Side-chain swaps in a nanobody designed against a Chitinophagaceae VCBS repeat-containing protein

Target sequence, possibly one domain of the protein: MQFEKYEIEASSSLLRFEFYSIGPKGKVKKQVVFKVFEQNNNVFNIGFGDVDKDGNINDLVITGNQDSQKVLATVALTLFKFFEKHPHYFVFAIGSTKSRTRLYRIGISNNLMEIEQDFNVFGFAEEKWQKFKKDKDYEGFLIQLKNKKNSKFV

Starting nanobody (VHH) sequence: EVQLLESGGGLVQPGGSLRLSCAASGRLSDALISAWFRQAPGKERELVSEIDIGGNINYADSVKGRFTISRDNSKNTLYLQMNSLKPEDTAVYYCNAYYLRLIPSDDYWGQGTLVTVSS

Predicted complex (target, then binder):
Amino acid sequence: MQFEKYEIEASSSLLRFEFYSIGPKGKVKKQVVFKVFEQNNNVFNIGFGDVDKDGNINDLVITGNQDSQKVLATVALTLFKFFEKHPHYFVFAIGSTKSRTRLYRIGISNNLMEIEQDFNVFGFAEEKWQKFKKDKDYEGFLIQLKNKKNSKFV
Amino acid sequence: EVQLLESGGGLVQPGGSLRLSCAASGRLSDALISAWFRQAPGKERELVSEIDIGGNINYADSVKGRFTISRDNSKNTLYLQMNSLKPEDTAVYYCNAYYLRLIPSDDYWGQGTLVTVSS
Repeated sequence: MQFEKYEIEASSSLLRFEFYSIGPKGKVKKQVVFKVFEQNNNVFNIGFGDVDKDGNINDLVITGNQDSQKVLATVALTLFKFFEKHPHYFVFAIGSTKSRTRLYRIGISNNLMEIEQDFNVFGFAEEKWQKFKKDKDYEGFLIQLKNKKNSKFV
Repeated sequence: EVQLLESGGGLVQPGGSLRLSCAASGRLSDALISAWFRQAPGKERELVSEIDIGGNINYADSVKGRFTISRDNSKNTLYLQMNSLKPEDTAVYYCNAYYLRLIPSDDYWGQGTLVTVSS
């Protein structure tokens, strides 16, 4: 059974997504941003968190809406939408803390069946990227489309 | 640090074949991307072919159907089989391995091997 998700609004480039977490704290604006990490090798970083007064993402803030599963499923949806427009990229994620990185692992694990239909998923451990396993801790996560083509060949 | 050493270049007639090898001192299976680039005289370096960590393989349009990239993890070696060679394939060919190590990432290059295609 798929997890419930919030509705998202996306920028025209599909590099920035917004949604609202709804719960005891009311409506809290959340943002998912894909940023270039290494242009020559088509690597993007995904960032996720609350939007501060200056428009920056703060992933250290706990929303308190008791909806972590719904929020993480919504972030996974933004990943699918990103790849609709950017199919030849790698996307990696790390949390600002070990606790945030573990939260990302849980979100991936809960959606893994859906994700693995179209994507390869890797975790960073032991100084290398390896195939993601549900019961292993990782320092970071990497995702790509299966059978990805590189559109930059001339 | 990973060291990359290319071999297998040389002089070959049009229509001929060569197999390039790139021996690595580090694990190529850990690289995000293992690739061959080439640089012809007076031209910019261009991507020829790549194999990535997920096993995806891509070729430049100019070499599709003629070149085959492969990787032997037991020998820690990247290969480029080049068939039906043309004079426009004349270039120095470089092995490249890119490792995403979060901070810092590492990009390694071989010294190159010259391929000359002429009658």

The site was mostly a strand surface rich in aromatic residues, including target F37, F90, F92, F122, F124 and W129, along with polar residues such as Q144 and a loop running from N147 to F153. The nanobody met it with all three CDRs and part of its framework. Numbering is sequential along each chain, not by an antibody scheme. All structures and binding effects described here were predicted by computation, and none was measured. Each mutant was built on and compared with the parent sequence, meaning the best design up to that point.

Mutant 1 carried D30R in CDR1, where the aspartate had grazed target K128. The modelled interface was much less stable, and no reliable pose emerged. A long, positive side chain may have been a poor replacement for a short, polar one beside a lysine.

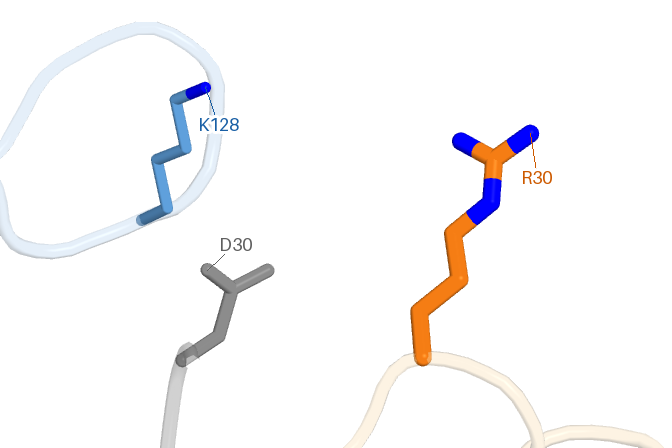
D30R near target K128, with the mutant laid onto the parent's pose, the old side chain in gray, the new in orange and the target in blue. Only one of the repeated predictions is pictured each time, with dashes for its possible hydrogen bonds; only those that persist from model to model count as bonds in the text.

Mutant 2 carried I53L/Y98W. In CDR2, I53 had rested on target F122 and W129, and in CDR3, Y98 had lain against target E38 and N41. The target was predicted to be bound less well than by the parent sequence. L53 kept both aromatic partners and added target F90, while W98 traded target N41 for V43. Binder I33 lost target F90, and binder R101 lost its hydrogen bond to the target E127 backbone. The altered shapes may have disturbed neighboring packing, though neither swap could be blamed alone.

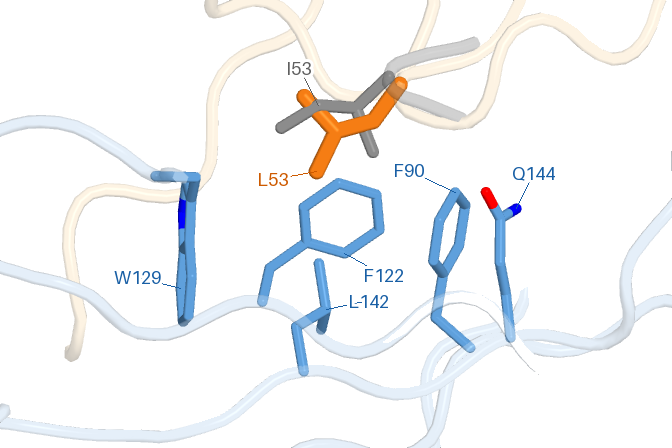
I53L among target F90, F122, W129, L142 and Q144.

Mutant 3 carried D52L/Y98S/R101K. D52 in CDR2 had touched target F90, hydrogen-bonded to Q144 and formed a salt bridge with K148. Binder Y98 had met target E38 and N41, and binder R101 had bonded to the target E127 backbone. These swaps made for a worse predicted binder, with no dependable pose. Leucine cannot make aspartate's polar bonds and serine covers far less surface than tyrosine, so either loss could have contributed.

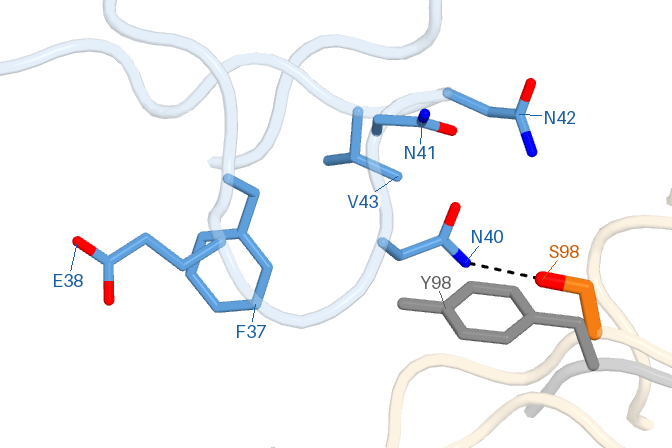
Y98S beside target F37, E38, N40, N41, N42 and V43.

Mutant 4 carried I103Q/D107N, at CDR3 positions that had no persistent contact with the target. Predicted affinity improved. Neither new residue made a lasting contact either, so the contacts did not explain the gain, although an indirect effect on the loop's shape or charge was possible. Both swaps entered the parent sequence.

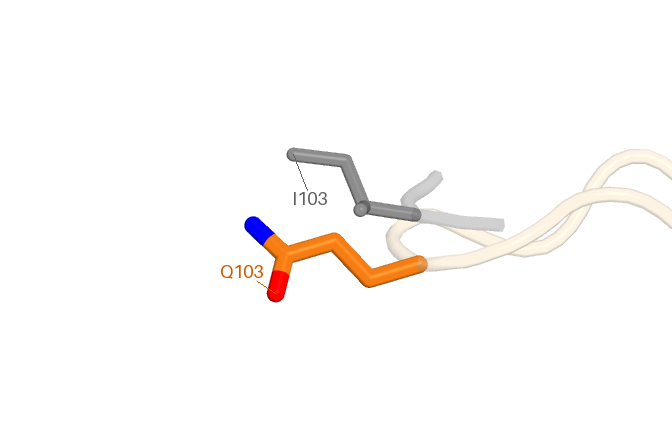
I103Q, with no target residue close enough to be drawn.

Mutant 5 carried I53F/L100I. I53 had lain on target F122 and W129. L100 in CDR3 had nestled among target F37, V43, F92 and W129, with its backbone hydrogen-bonded to W129. The computed interface was far less stable, and the nanobody could not be placed with confidence. Both swaps were hydrophobic, which suggested that shape mattered in at least one position, as phenylalanine is bulkier and isoleucine branches closer to the backbone than leucine.

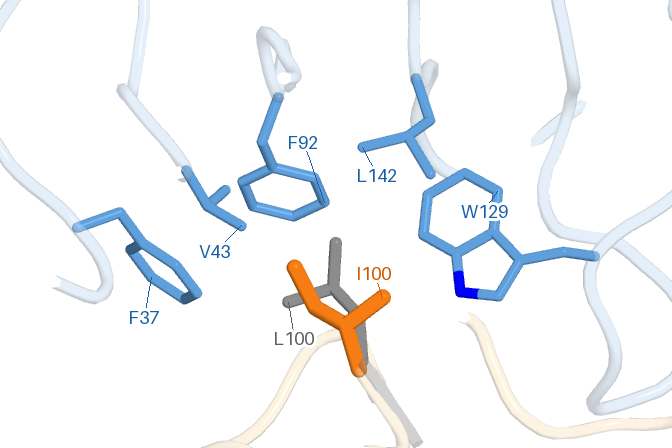
L100I among target F37, V43, F92, W129 and L142.

Mutant 6 carried D52G/G54T in CDR2. In the parent sequence, D52 had touched target F90 and hydrogen-bonded to Q144, and the backbone of G54 had also bonded to target Q144. The target was expected to be bound much more weakly, and no trustworthy pose was found. Removing one side chain and adding another nearby may have upset the way this loop held target Q144.

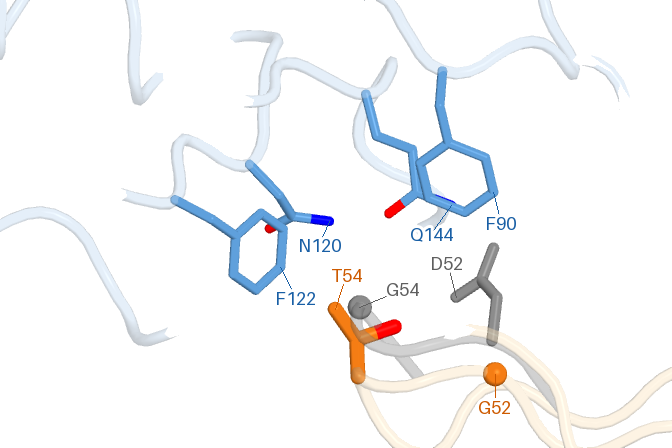
D52G/G54T near target F90, N120, F122 and Q144.

Mutant 7 carried D30N/D52N/N56D. D30 had brushed target K128, and D52 had engaged target F90 and Q144. N56 in CDR2 had bonded to the target L145 backbone and leaned on N147. The result was an essentially unchanged predicted binder, and the parent sequence was kept. N30 lay against target K128, N52 retained only target F90, and D56 took up a hydrogen bond to target Q144. Binder E50 gained a salt bridge with target K152. These similarly sized polar residues seemed to redistribute the bonding without net cost.

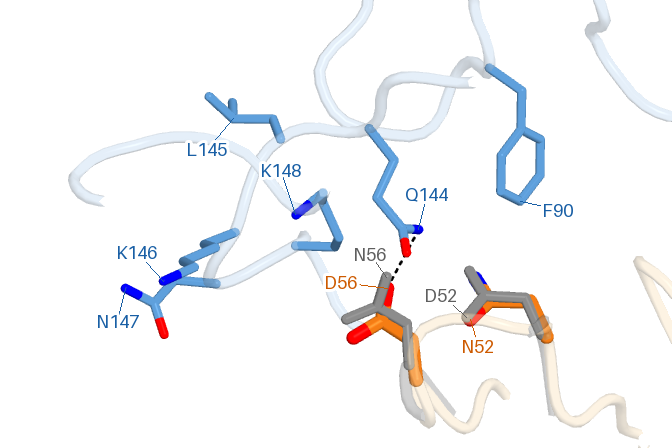
D52N/N56D near target F90, Q144 and L145 through K148.

Mutant 8 carried D30I/N56I, replacing the residues that had skimmed target K128 and met target L145 and N147, respectively. Predicted affinity fell sharply. The pose shifted, leaving I30 against target E139 and I56 without a stable partner. The bond from binder G54 to target Q144 disappeared, as did the contact of binder L102 with target E139. One or both hydrophobic replacements apparently favored a poorer placement.

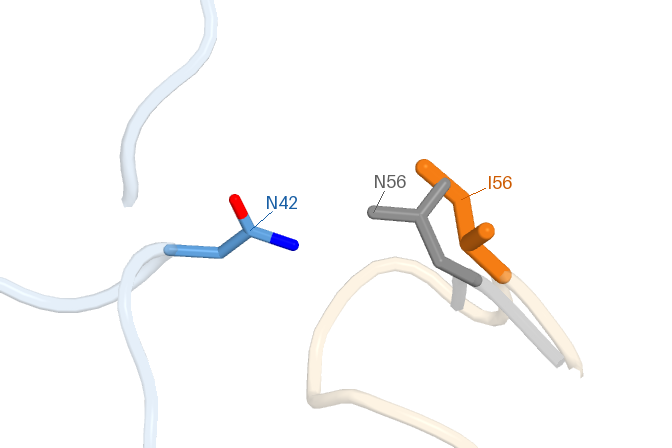
N56I near target N42, with the parent laid onto the mutant's pose.

Mutant 9 carried N56I alone, again replacing the asparagine that had met target L145 and N147. The modelled interface was about as stable as before, and the parent sequence stayed. I56 settled against target K146 and K148, whose long carbon chains can accommodate a hydrophobic neighbor. Binder E50 paired with target K152, while binder L100 lost target F92. This implicated D30I, alone or in combination, in the decline of mutant 8. Taken with D30R and D30N, it suggested that position 30 preferred a short, polar side chain.

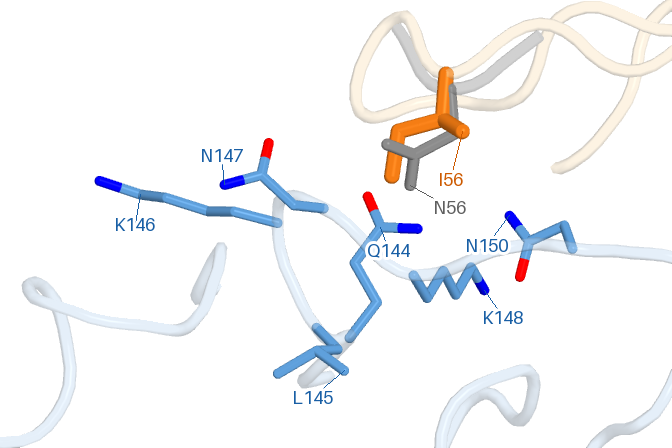
N56I beside target Q144 through K148 and N150.

Mutant 10 carried G54T alone, at the glycine whose backbone had bonded to target Q144. The target was predicted to be bound less well. T54 still bonded to target Q144 and also touched F122, but the pose moved, and binder I33, L47 and N56 lost target F90, F153 and N147, respectively. There was probably too little room here for a side chain. The larger decline in mutant 6 suggested that D52G had added a cost of its own.

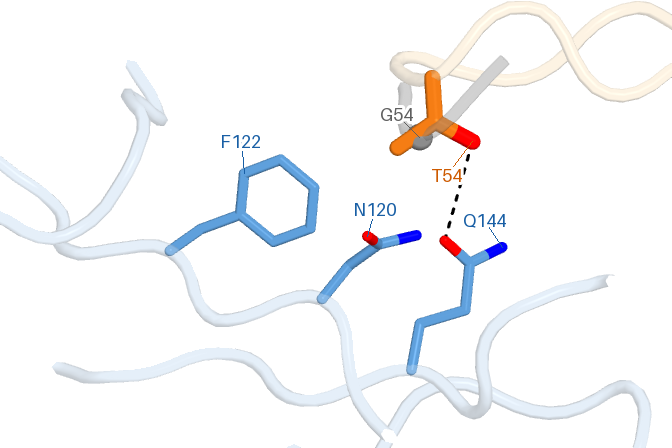
G54T near target N120, F122 and Q144.

Mutant 11 carried G54N/R101V/L102M. G54 had bonded to target Q144, R101 had only grazed target E127, and L102 in CDR3 had covered target I94, F124 and E139. The combination made for a much worse predicted binder, with no credible pose. Crowding at position 54 would agree with mutant 10, but the CDR3 swaps could equally have been responsible.

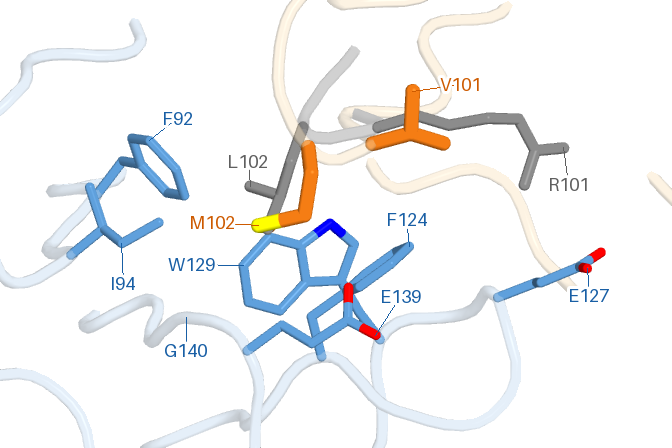
R101V/L102M near target F92, I94, F124, E127, W129, E139 and G140.

Mutant 12 carried N56R, at the asparagine that had bonded to the target L145 backbone and rested on N147. Computed affinity improved. R56 hydrogen-bonded to the backbone of target P87, H88 and L145 and lay along Q144 and N147. Arginine's reach and its capacity to donate hydrogen bonds likely outweighed the losses elsewhere, as binder L47 and N58 left target F153 and binder L100 left target F92. N56R was carried forward.

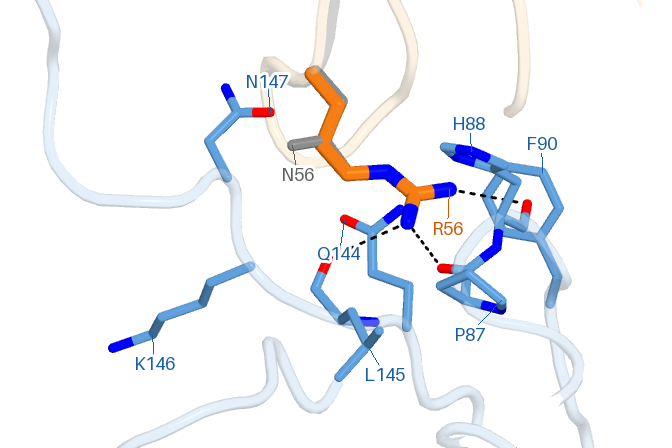
N56R among target P87, H88, F90 and Q144 through N147.

Mutant 13 carried I57T/Y98R/S105R. I57 in CDR2 had lightly touched target N147. In CDR3, Y98 had lain against target E38 and N41, and S105 had brushed target F37. The predicted interface was less stable. R98 only skimmed target N40, and T57 and R105 found no lasting partners, although binder R27 and D30 gained contact with target K128 and W129, respectively. Loss of the tyrosine's packing was a plausible cause, but it was not tested separately.

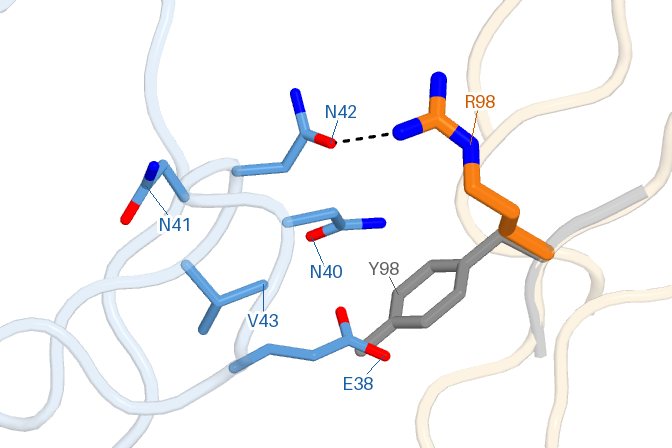
Y98R beside target E38, N40, N41, N42 and V43.

Mutant 14 carried I53V/I57Y/L100E. I53 had rested on target F122 and W129, I57 had grazed target N147, and L100 had sat among target F37, V43 and W129. The target was predicted to be bound far less well, and the pose was uncertain. Burying a carboxylate among hydrophobic residues is generally costly, making L100E a likely contributor, though the other swaps could not be excluded.

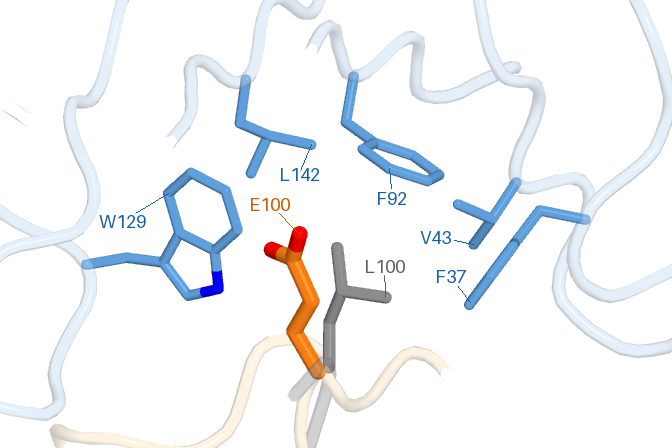
L100E among target F37, V43, F92, W129 and L142, with the mutant laid onto the parent's pose.

Mutant 15 carried S29T/R56I/P104Y. S29 in CDR1 and P104 in CDR3 had made no persistent contacts, whereas R56 had bonded to the backbone of target P87, H88 and L145 and lain along Q144 and N147. These swaps made for a better predicted binder and were retained. T29 stayed clear of the target, I56 lightly touched target N120, Q144, L145 and N147, and Y104 brushed target F37. Binder Y98 gained target V43, and binder L100 regained target F92 as binder L102 lost it. Removing the proline may have let CDR3 settle differently, but no swap could be credited individually. The arginine's bonds were evidently dispensable in this setting.

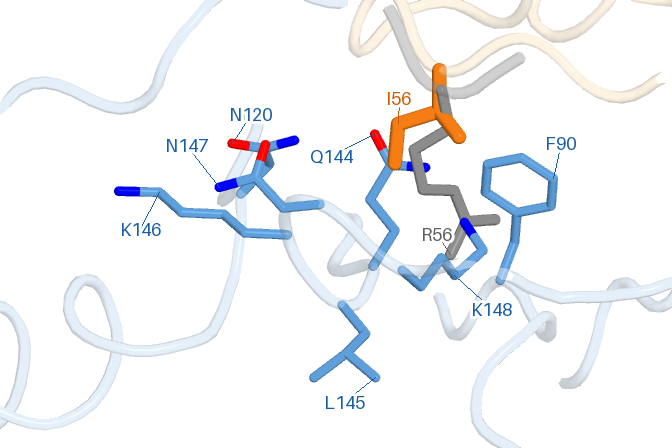
R56I near target F90, N120 and Q144 through K148.

Mutant 15 was the best design overall, differing from the start by S29T/N56I/I103Q/P104Y/D107N. It was predicted to bind far better than the starting nanobody, with a confidently modelled interface.

Final nanobody sequence: EVQLLESGGGLVQPGGSLRLSCAASGRLTDALISAWFRQAPGKERELVSEIDIGGIINYADSVKGRFTISRDNSKNTLYLQMNSLKPEDTAVYYCNAYYLRLQYSDNYWGQGTLVTVSS

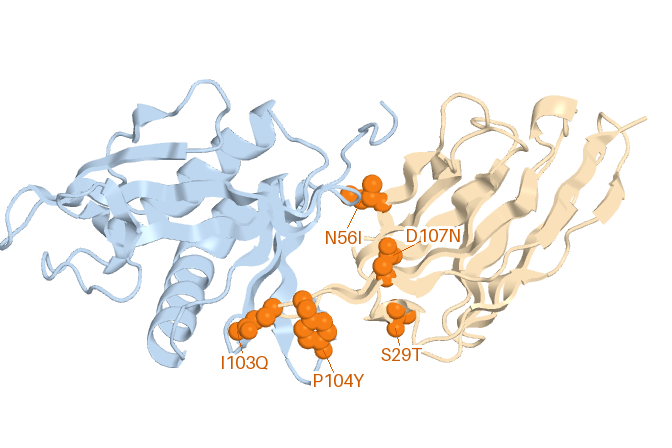
The whole final complex, with the target in pale blue, the nanobody in pale orange and the side chains that differ from the start as orange spheres.

The predictions favored preserving a closely fitted, largely hydrophobic core. Binder L100 lay among target F37, V43, F92 and W129, I53 on target F122 and W129, L102 on target F124 and E139, and Y98 on target E38, N41 and V43. Every mutant that altered these positions fared worse, even with similar side chains, although each carried several swaps. Binder L32 and I33 on target F90, binder L47 and A60 on target F153, and the salt bridge from binder E50 to target K152 were never swapped.

Around that core, the predictions favored glycine at binder position 54 and a short, polar residue at 52, both next to target Q144, and another short, polar residue at 30 beside target K128. They argued against long positive or hydrophobic side chains at 30, added bulk at 54 and, less directly, a charge at 100. The predicted gains came from mutants that changed the tolerant position 56 or residues with little target contact, mainly in CDR3, while leaving the core side chains in place.